Researcher: The surface this binder covers is a strand, its neighbouring loops and part of a helix on a DUF4176 domain-containing protein from an unclassified Sarcina.

The target is: MVKWNGLLPLGSIVLLNGSDKRMQIIGQVQADAVTHKVYDYAAVPFPEGYIDENELAMFQHEDIRLINAIGHLDDGEWEALAHLKELRDDLREGRVTVEELLERRGHTNV

The starting minibinder, 76 residues long, is: EIELTEEEKKELVKEMIEELKEFAKEYPGVNKEFIENLIELLESGGLDLDRETNIYGKFYDPDTGEEKELRLSPKQ

In silico complex, binder last:
């Protein structure tokens, strides 16, 4: 697996284990709505881009074989990545549940 | 696609790491964790040098209030 402390930025282009197809990261720390499994990344084929849900891949950092490109980096992106790493660690350690994650991202009690 | 020997790849990695170290030395306010992350990636061989690639970022320097640009591209 690729050595990288934390999560890759949005727009990074990677090659997964067992494939030479480039995949571009469009999301991080994503929950599968049906299984509630949390994935480190969601990605689409590059350069084709998002076509439909059937072409969307969800995977863990450990599934990355090589990095073709690192996405755009700035202080705001790096700060966002730091928060995402904490969230990923919290989910893996059970300090945050998937239901709490879903509430934070799409469910608001007004 | 770039065709490089293993020795050419090692030289490119060394040059890129030196550029990163000089960048961090010149701009000590930049996020050091990010720089260290890139160095570890390069040292481990995790960047695909057989394809066109680049590393690009813009960082705010708190000492000067200016954005600083990091741009690394393997050439040849």
């Amino acid at each position: 697996m690729v050595k990288w402390n934390g999560l890759l930025p949005l727009g990074s282009i990677v090659l997964l284990n067992g494939s030479d197809k480039r995949m571009q990261i469009i999301g991080q720390v994503q929950a599968d709505a049906v299984t509630h499994k949390v994935y480190d990344y969601a990605a689409v084929p590059f350069p084709e881009g998002y076509i439909d849900e059937n072409e969307l891949a969800m995977f863990q950092h450990e599934d990355i074989r090589l990095i073709n490109a690192i996405g755009h980096l700035d202080d705001g992106e790096w700060e966002a990545l730091a928060h995402l790493k904490e969230l990923r660690d919290d989910l893996r350690e059970g300090r945050v549940t998937v239901e709490e994650l879903l509430e934070r991202r799409g469910h608001t009690n007004v | 696609e770039i065709e490089l020997t293993e020795e050419e790849k090692k030289e490119l990695v060394k040059e890129m790491i030196e550029e990163l170290k000089e960048f961090a030395k010149e701009y000590p306010g930049v996020n050091k964790e990010f720089i260290e992350n890139l160095i570890e990636l390069l040292e481990s061989g995790g960047l695909d040098l057989d394809r066109e690639t680049n590393i690009y970022g813009k960082f705010y320097d708190p000492d000067t209030g200016e954005e600083k640009e990091l741009r690394l591209s393997p050439k040849q």

How do they meet?

Modeller: The binder's second helix lies against the target's W4, I67, L73 and W78, while the following loop and first strand form hydrogen bonds between target I67 and D75. Every structure and binding effect here is computed by a prediction model, and none is measured.

Researcher: N to Q at position 37 of the binder: good idea or bad idea for binding?

Modeller: Neither, really. Predicted binding holds steady, so the start remains the running best. Like N37, the longer glutamine reaches from the second helix to target W4 and N5 and hydrogen-bonds to the N5 backbone, though it loses contact with target W78.

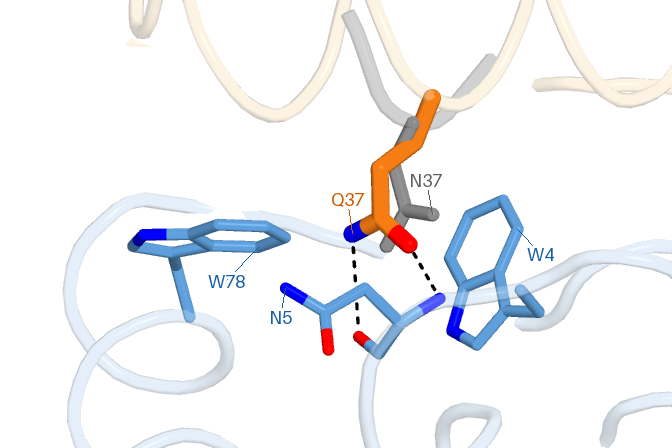
N to Q at position 37, with the old side chain gray, the new one orange, and target W4, N5 and W78 blue. Throughout, dashed lines are the polar contacts of just the one model drawn; the text goes by what most predictions agree on, which may be fewer bonds.

Researcher: Imagine a mutant differing from the running best only by N to Q at position 37 and K to L at position 58. How would its affinity compare?

Modeller: Predicted affinity is comparable, and neither mutation is kept. Q37 behaves as before. Binder position 58, in the strand, bonds to target L73 backbone to backbone, which leucine can do as well as lysine.

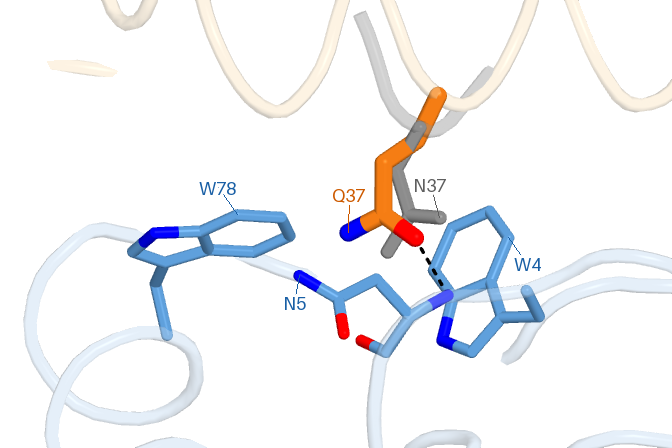
N to Q at position 37, with target W4, N5 and W78.

Researcher: Rate L to Y at position 41 together with G to R at position 57.

Modeller: Very harmful, by prediction. Binder L41 rests against target W4 and I67, and binder G57 grazes target L73. The mutant cannot be placed reliably on the target. Either larger side chain might crowd the interface, but neither can be singled out.

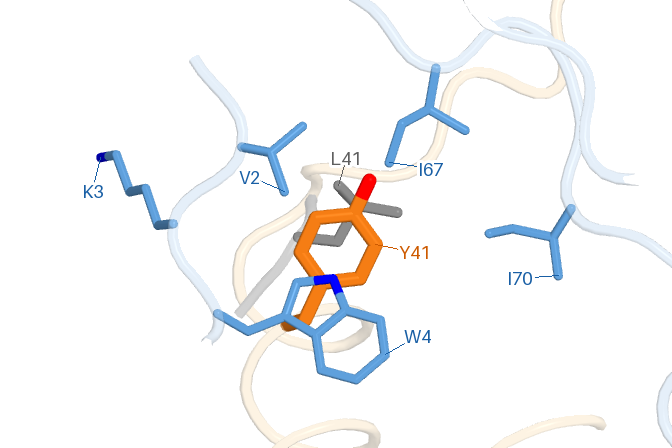
L to Y at position 41, with target W4, I67 and I70.

Researcher: How would binding shift with N to Y at position 54 and K to F at position 75?

Modeller: It is predicted to strengthen, and this mutant becomes the running best. In the binder's strand, N54 only brushes target I70, whereas Y54 lies against target A69 and pairs with the I70 backbone. Binder I55 and Y56 also engage I70, and binder R51 meets target N68. Position 75, in a loop, has no lasting target contact either way. Better strand pairing is a plausible reason, though no mutant separates the two mutations.

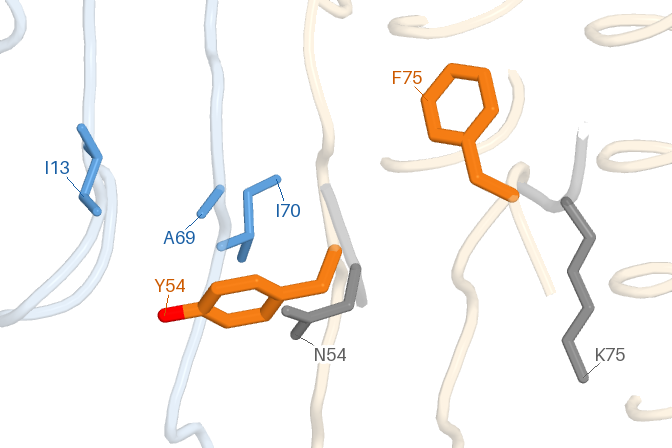
N to Y at position 54 and K to F at position 75, with target I13, A69 and I70.

Researcher: Briefly: N to W at position 37 and binding?

Modeller: It impairs predicted binding. Tryptophan reaches target L8, P9 and W78 but gives up target W4 and the hydrogen bond to N5. Binder F34 and L38 also lose W4, suggesting that the bulky ring displaces the helix.

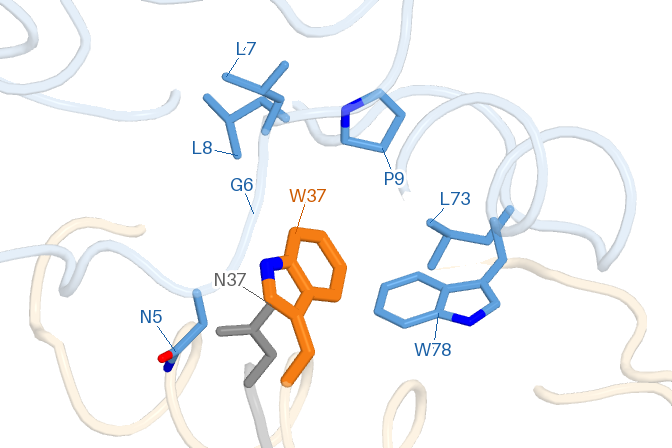
N to W at position 37, with target N5, L8, P9 and W78.

Researcher: Does F to M at position 34 gain or lose affinity against the running best?

Modeller: Neither; modelled affinity is conserved, and F34 stays. This helix residue touches target W4, L73 and W78. Methionine keeps the last two, which seems enough, even though the binder's strand loses some contact with target I70.

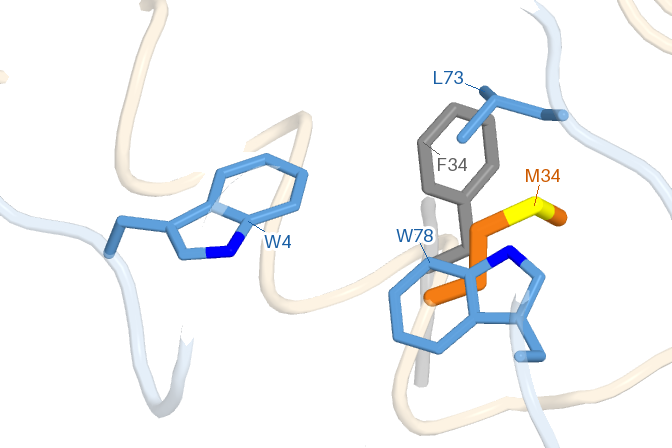
F to M at position 34, with target W4, L73 and W78.

Researcher: And F to H at position 34: good idea or bad?

Modeller: Neither. Computed binding holds steady, so F34 stays again. Histidine also keeps target L73 and W78 and loses W4, while adding a hydrogen bond to target E77. The position appears to accept some polarity.

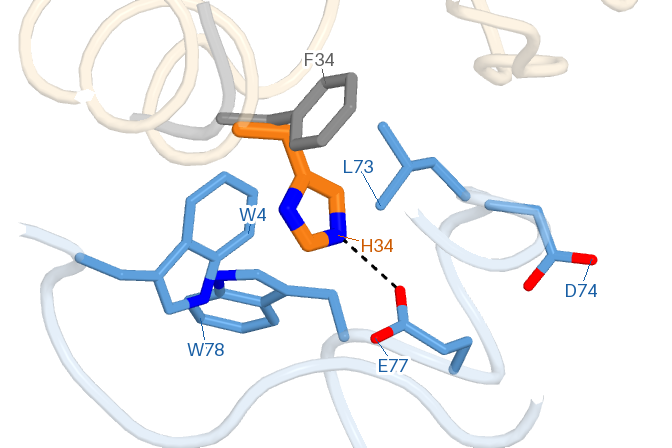
F to H at position 34, with target W4, L73, E77 and W78.

Researcher: Imagine the running best with L to F at position 38 and G to Q at position 57. How would affinity compare?

Modeller: It is predicted to be lower. Binder F38 still meets target W4, and Q57 now leans on target L73, but binder Y56 loses its backbone bonds to target I70 and L73 and its contact with H72. Added bulk at either position may pry the strand away.

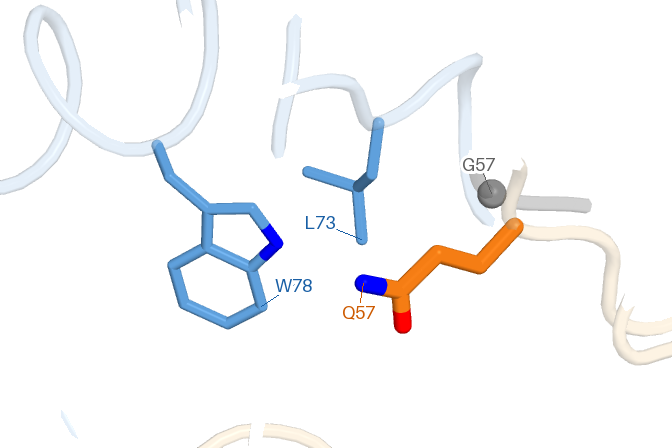
G to Q at position 57, with target L73 and W78.

Researcher: Rate R to Y at position 51.

Modeller: Most likely harmful, the prediction says. Tyrosine in this binder loop keeps contact with target N68 and removes a positive charge beside target R22, which might seem helpful. However, binder E52 and Y54 lose their backbone hydrogen bonds to target N68 and I70, so arginine may support the loop's alignment.

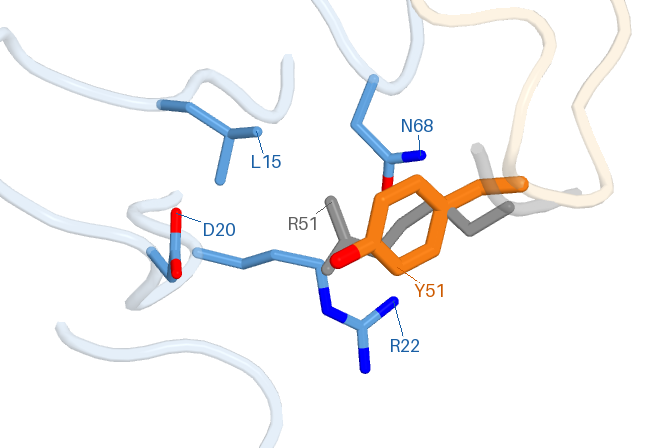
R to Y at position 51, with target R22 and N68.

Researcher: How would binding shift if the binder took on L to F at position 41 and I to P at position 55?

Modeller: It is expected to weaken sharply. Binder L41 normally covers target W4 and I67, and I55 covers target I70, but the mutant has no trustworthy bound arrangement. Proline can disrupt a strand and phenylalanine may crowd the helix, so either could be responsible.

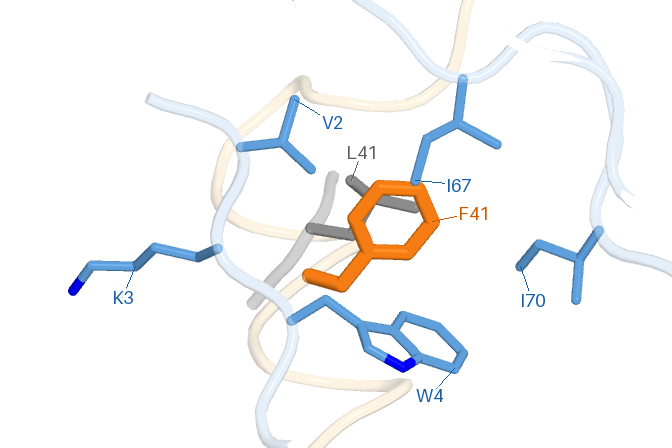
L to F at position 41, with target W4, I67 and I70.

Researcher: Briefly: L to V at position 41 with R to Q at position 51?

Modeller: The pair impairs modelled binding. The shorter valine keeps target I67 but loses W4, and glutamine only skims target N68. Binder F59 also leaves target L73 and D75. Each mutation's share is unclear.

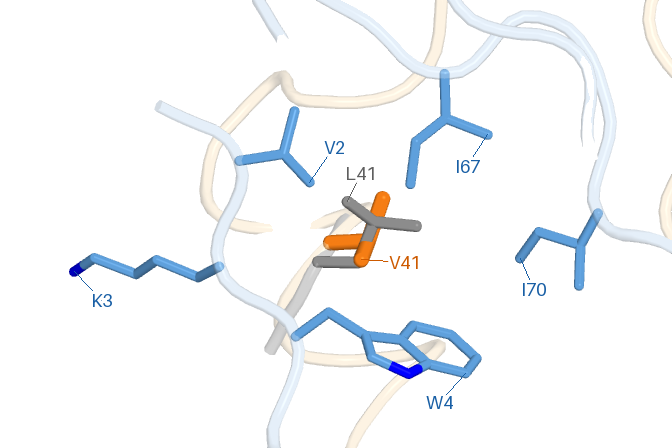
L to V at position 41, with target W4, I67 and I70.

Researcher: Does R to K at position 51 gain or lose affinity?

Modeller: It loses a great deal of predicted affinity. Lysine keeps the charge but hardly reaches target N68. The same backbone bonds disappear as with tyrosine, and binder F34 loses target W4. This suggests that arginine's length and flat end group offer something that charge alone cannot.

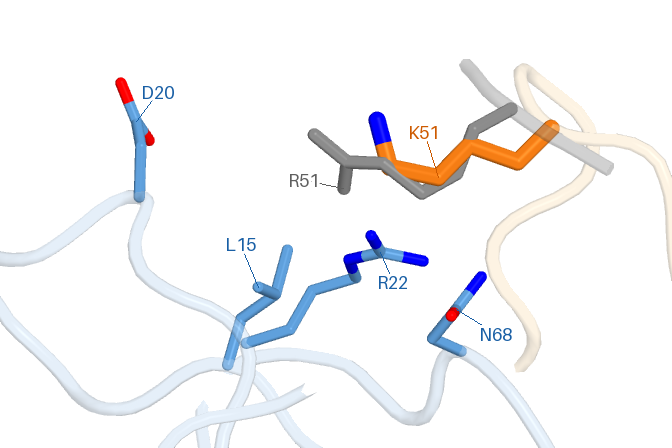
R to K at position 51, with target R22 and N68.

Researcher: L to T at position 41 plus R to K at position 51: good idea or bad?

Modeller: Bad idea; computed binding drops steeply. No reliable complex emerges to show what becomes of the contacts with target W4, I67 and N68. Threonine is smaller and more polar than leucine, but the lysine mutation is already very costly alone, so threonine's effect is unknown.

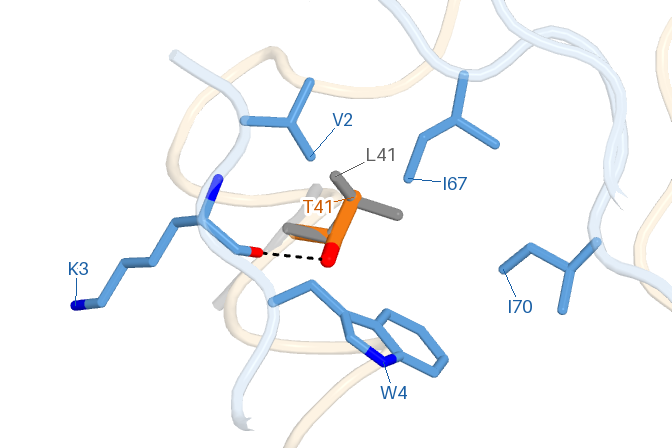
L to T at position 41, with target W4, I67 and I70.

Researcher: Imagine changing only F to A at position 59. How would affinity compare?

Modeller: It is predicted to be lower than the running best's. F59, in the binder's strand, spreads across target L73, D74 and D75. Alanine makes no consistent contact, so the missing ring surface probably explains the loss.

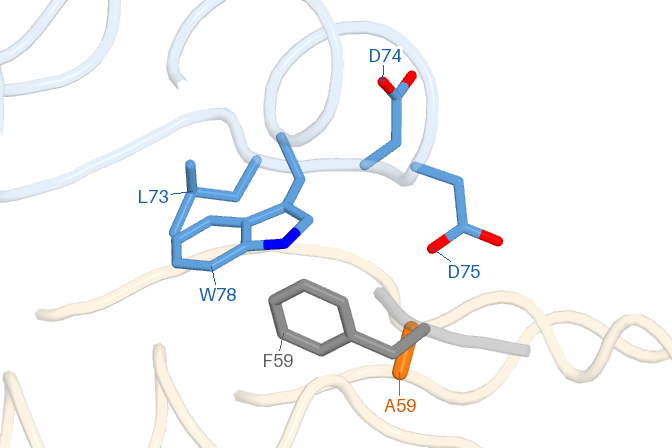
F to A at position 59, with target L73, D74, D75 and W78.

Researcher: Rate E to N at position 33.

Modeller: Harmful, by prediction. Either residue at this helix position only grazes target W78, so direct contacts don't explain it. Binder N31 loses W78 and F59 loses target D75, perhaps because asparagine suits a helix less well than glutamate.

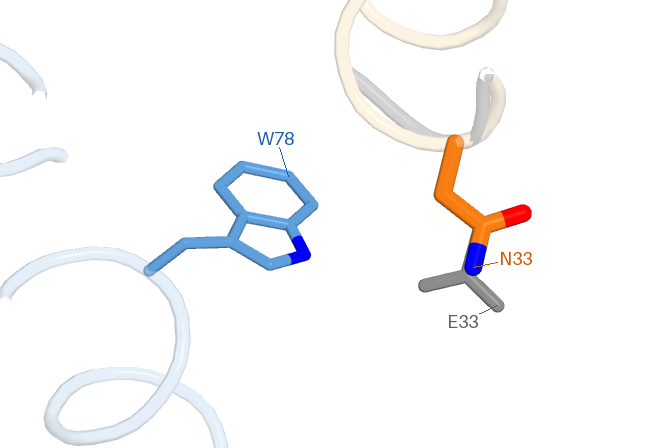
E to N at position 33, with target W78.

Researcher: How would binding shift with L to V at position 38?

Modeller: It is predicted to strengthen greatly, making this the running best. Valine keeps leucine's contact with target W4, and binder F59 now reaches target W78. The smaller helix residue may let the binder settle closer, which also fits the poorer result for the double mutant with phenylalanine here.

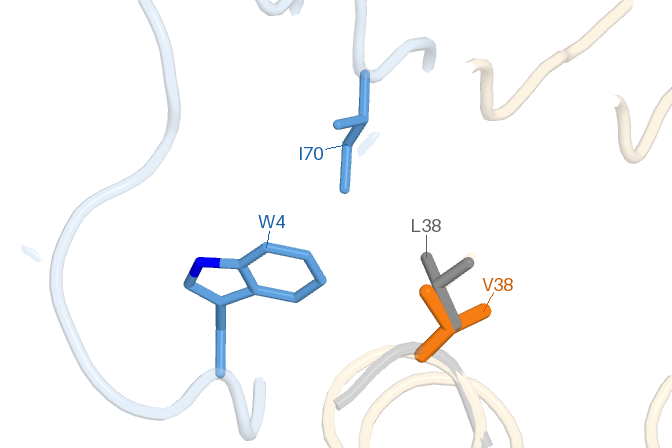
L to V at position 38, with target W4 and I70.

Researcher: Briefly: D to K at position 48 and binding?

Modeller: It severely impairs predicted binding. In the binder's loop, lysine keeps the contact with target L66 and the backbone bond to I67, and adds target L15 and N68. But binder R51 and E52 both lose their hold on N68. The new positive charge may repel R51 and rearrange the loop.

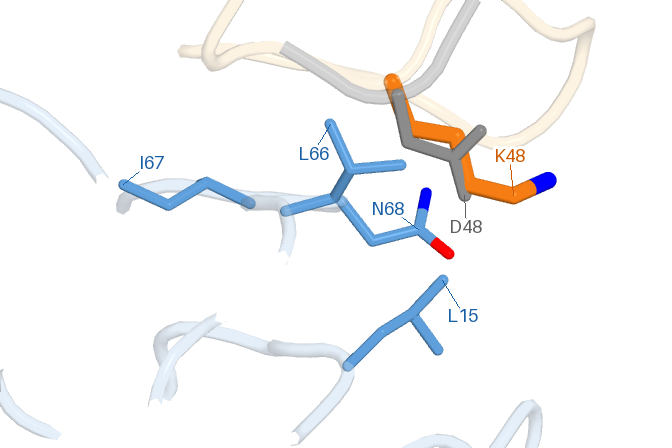
D to K at position 48, with target L15, L66, I67 and N68.

Researcher: Does F to M at position 34 with L to M at position 47 gain or lose affinity?

Modeller: It loses much of its modelled affinity. In the loop, M47 settles against target I67, which L47 only brushes. However, binder M34 loses target W4, and F59 loses target W78. Methionine at 34 is neutral in the earlier design with L38, but that may not hold beside V38, so M47 cannot take the blame alone.

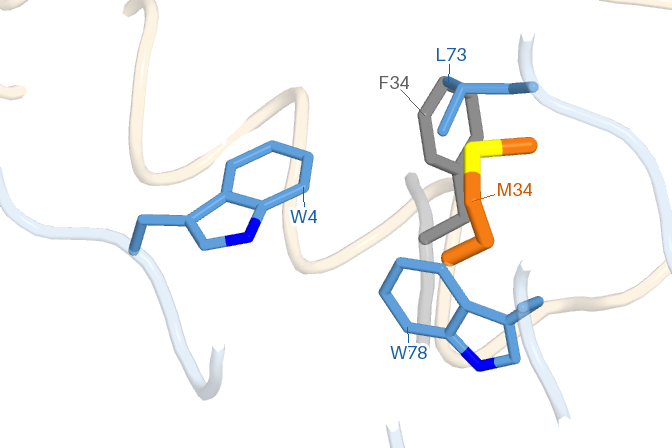
F to M at position 34, with target W4, L73 and W78.

Researcher: Which design is best overall?

Modeller: The one carrying L to V at position 38, N to Y at position 54 and K to F at position 75. It is predicted to bind far better than the start, with a confidently modelled interface.

Its sequence is: EIELTEEEKKELVKEMIEELKEFAKEYPGVNKEFIENVIELLESGGLDLDRETYIYGKFYDPDTGEEKELRLSPFQ

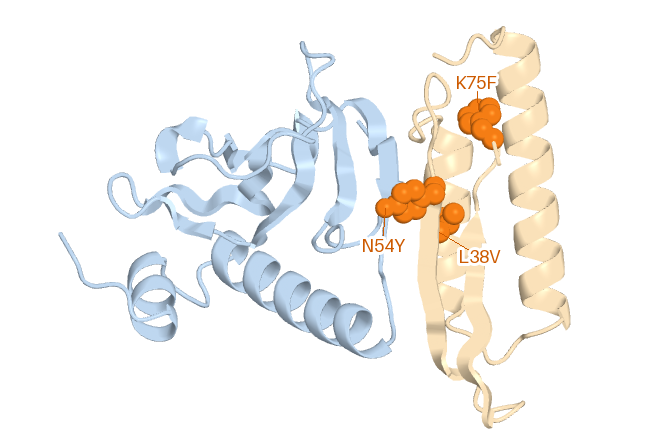
The whole final complex, with the target pale blue, the binder pale orange and the side chains that differ from the start as orange spheres.

Researcher: So what does this target want from a binder?

Modeller: The predictions favor well-fitted hydrophobic side chains on the binder's helix: compact V38 against target W4, and L41 against target W4 and I67. Every replacement of L41 fares worse, though always alongside another mutation. Binder position 37 suits an amide that bonds to target N5. Position 34 can cover target L73 and W78 with F, M or H, at least beside L38.

They also favor backbone pairing with target I67, I70 and L73, with binder Y54 on target A69, I55 on target I70, and the ring of F59 reaching from target L73 to W78. The binder does best keeping D48 and R51 in its loop and E33 in its helix. The predictions argue against lysine at 48 or 51, tyrosine at 51, tryptophan at 37 and alanine at 59. Less certainly, since the evidence comes from double mutants, they discourage proline in the strand and extra bulk at 38, 41 or 57.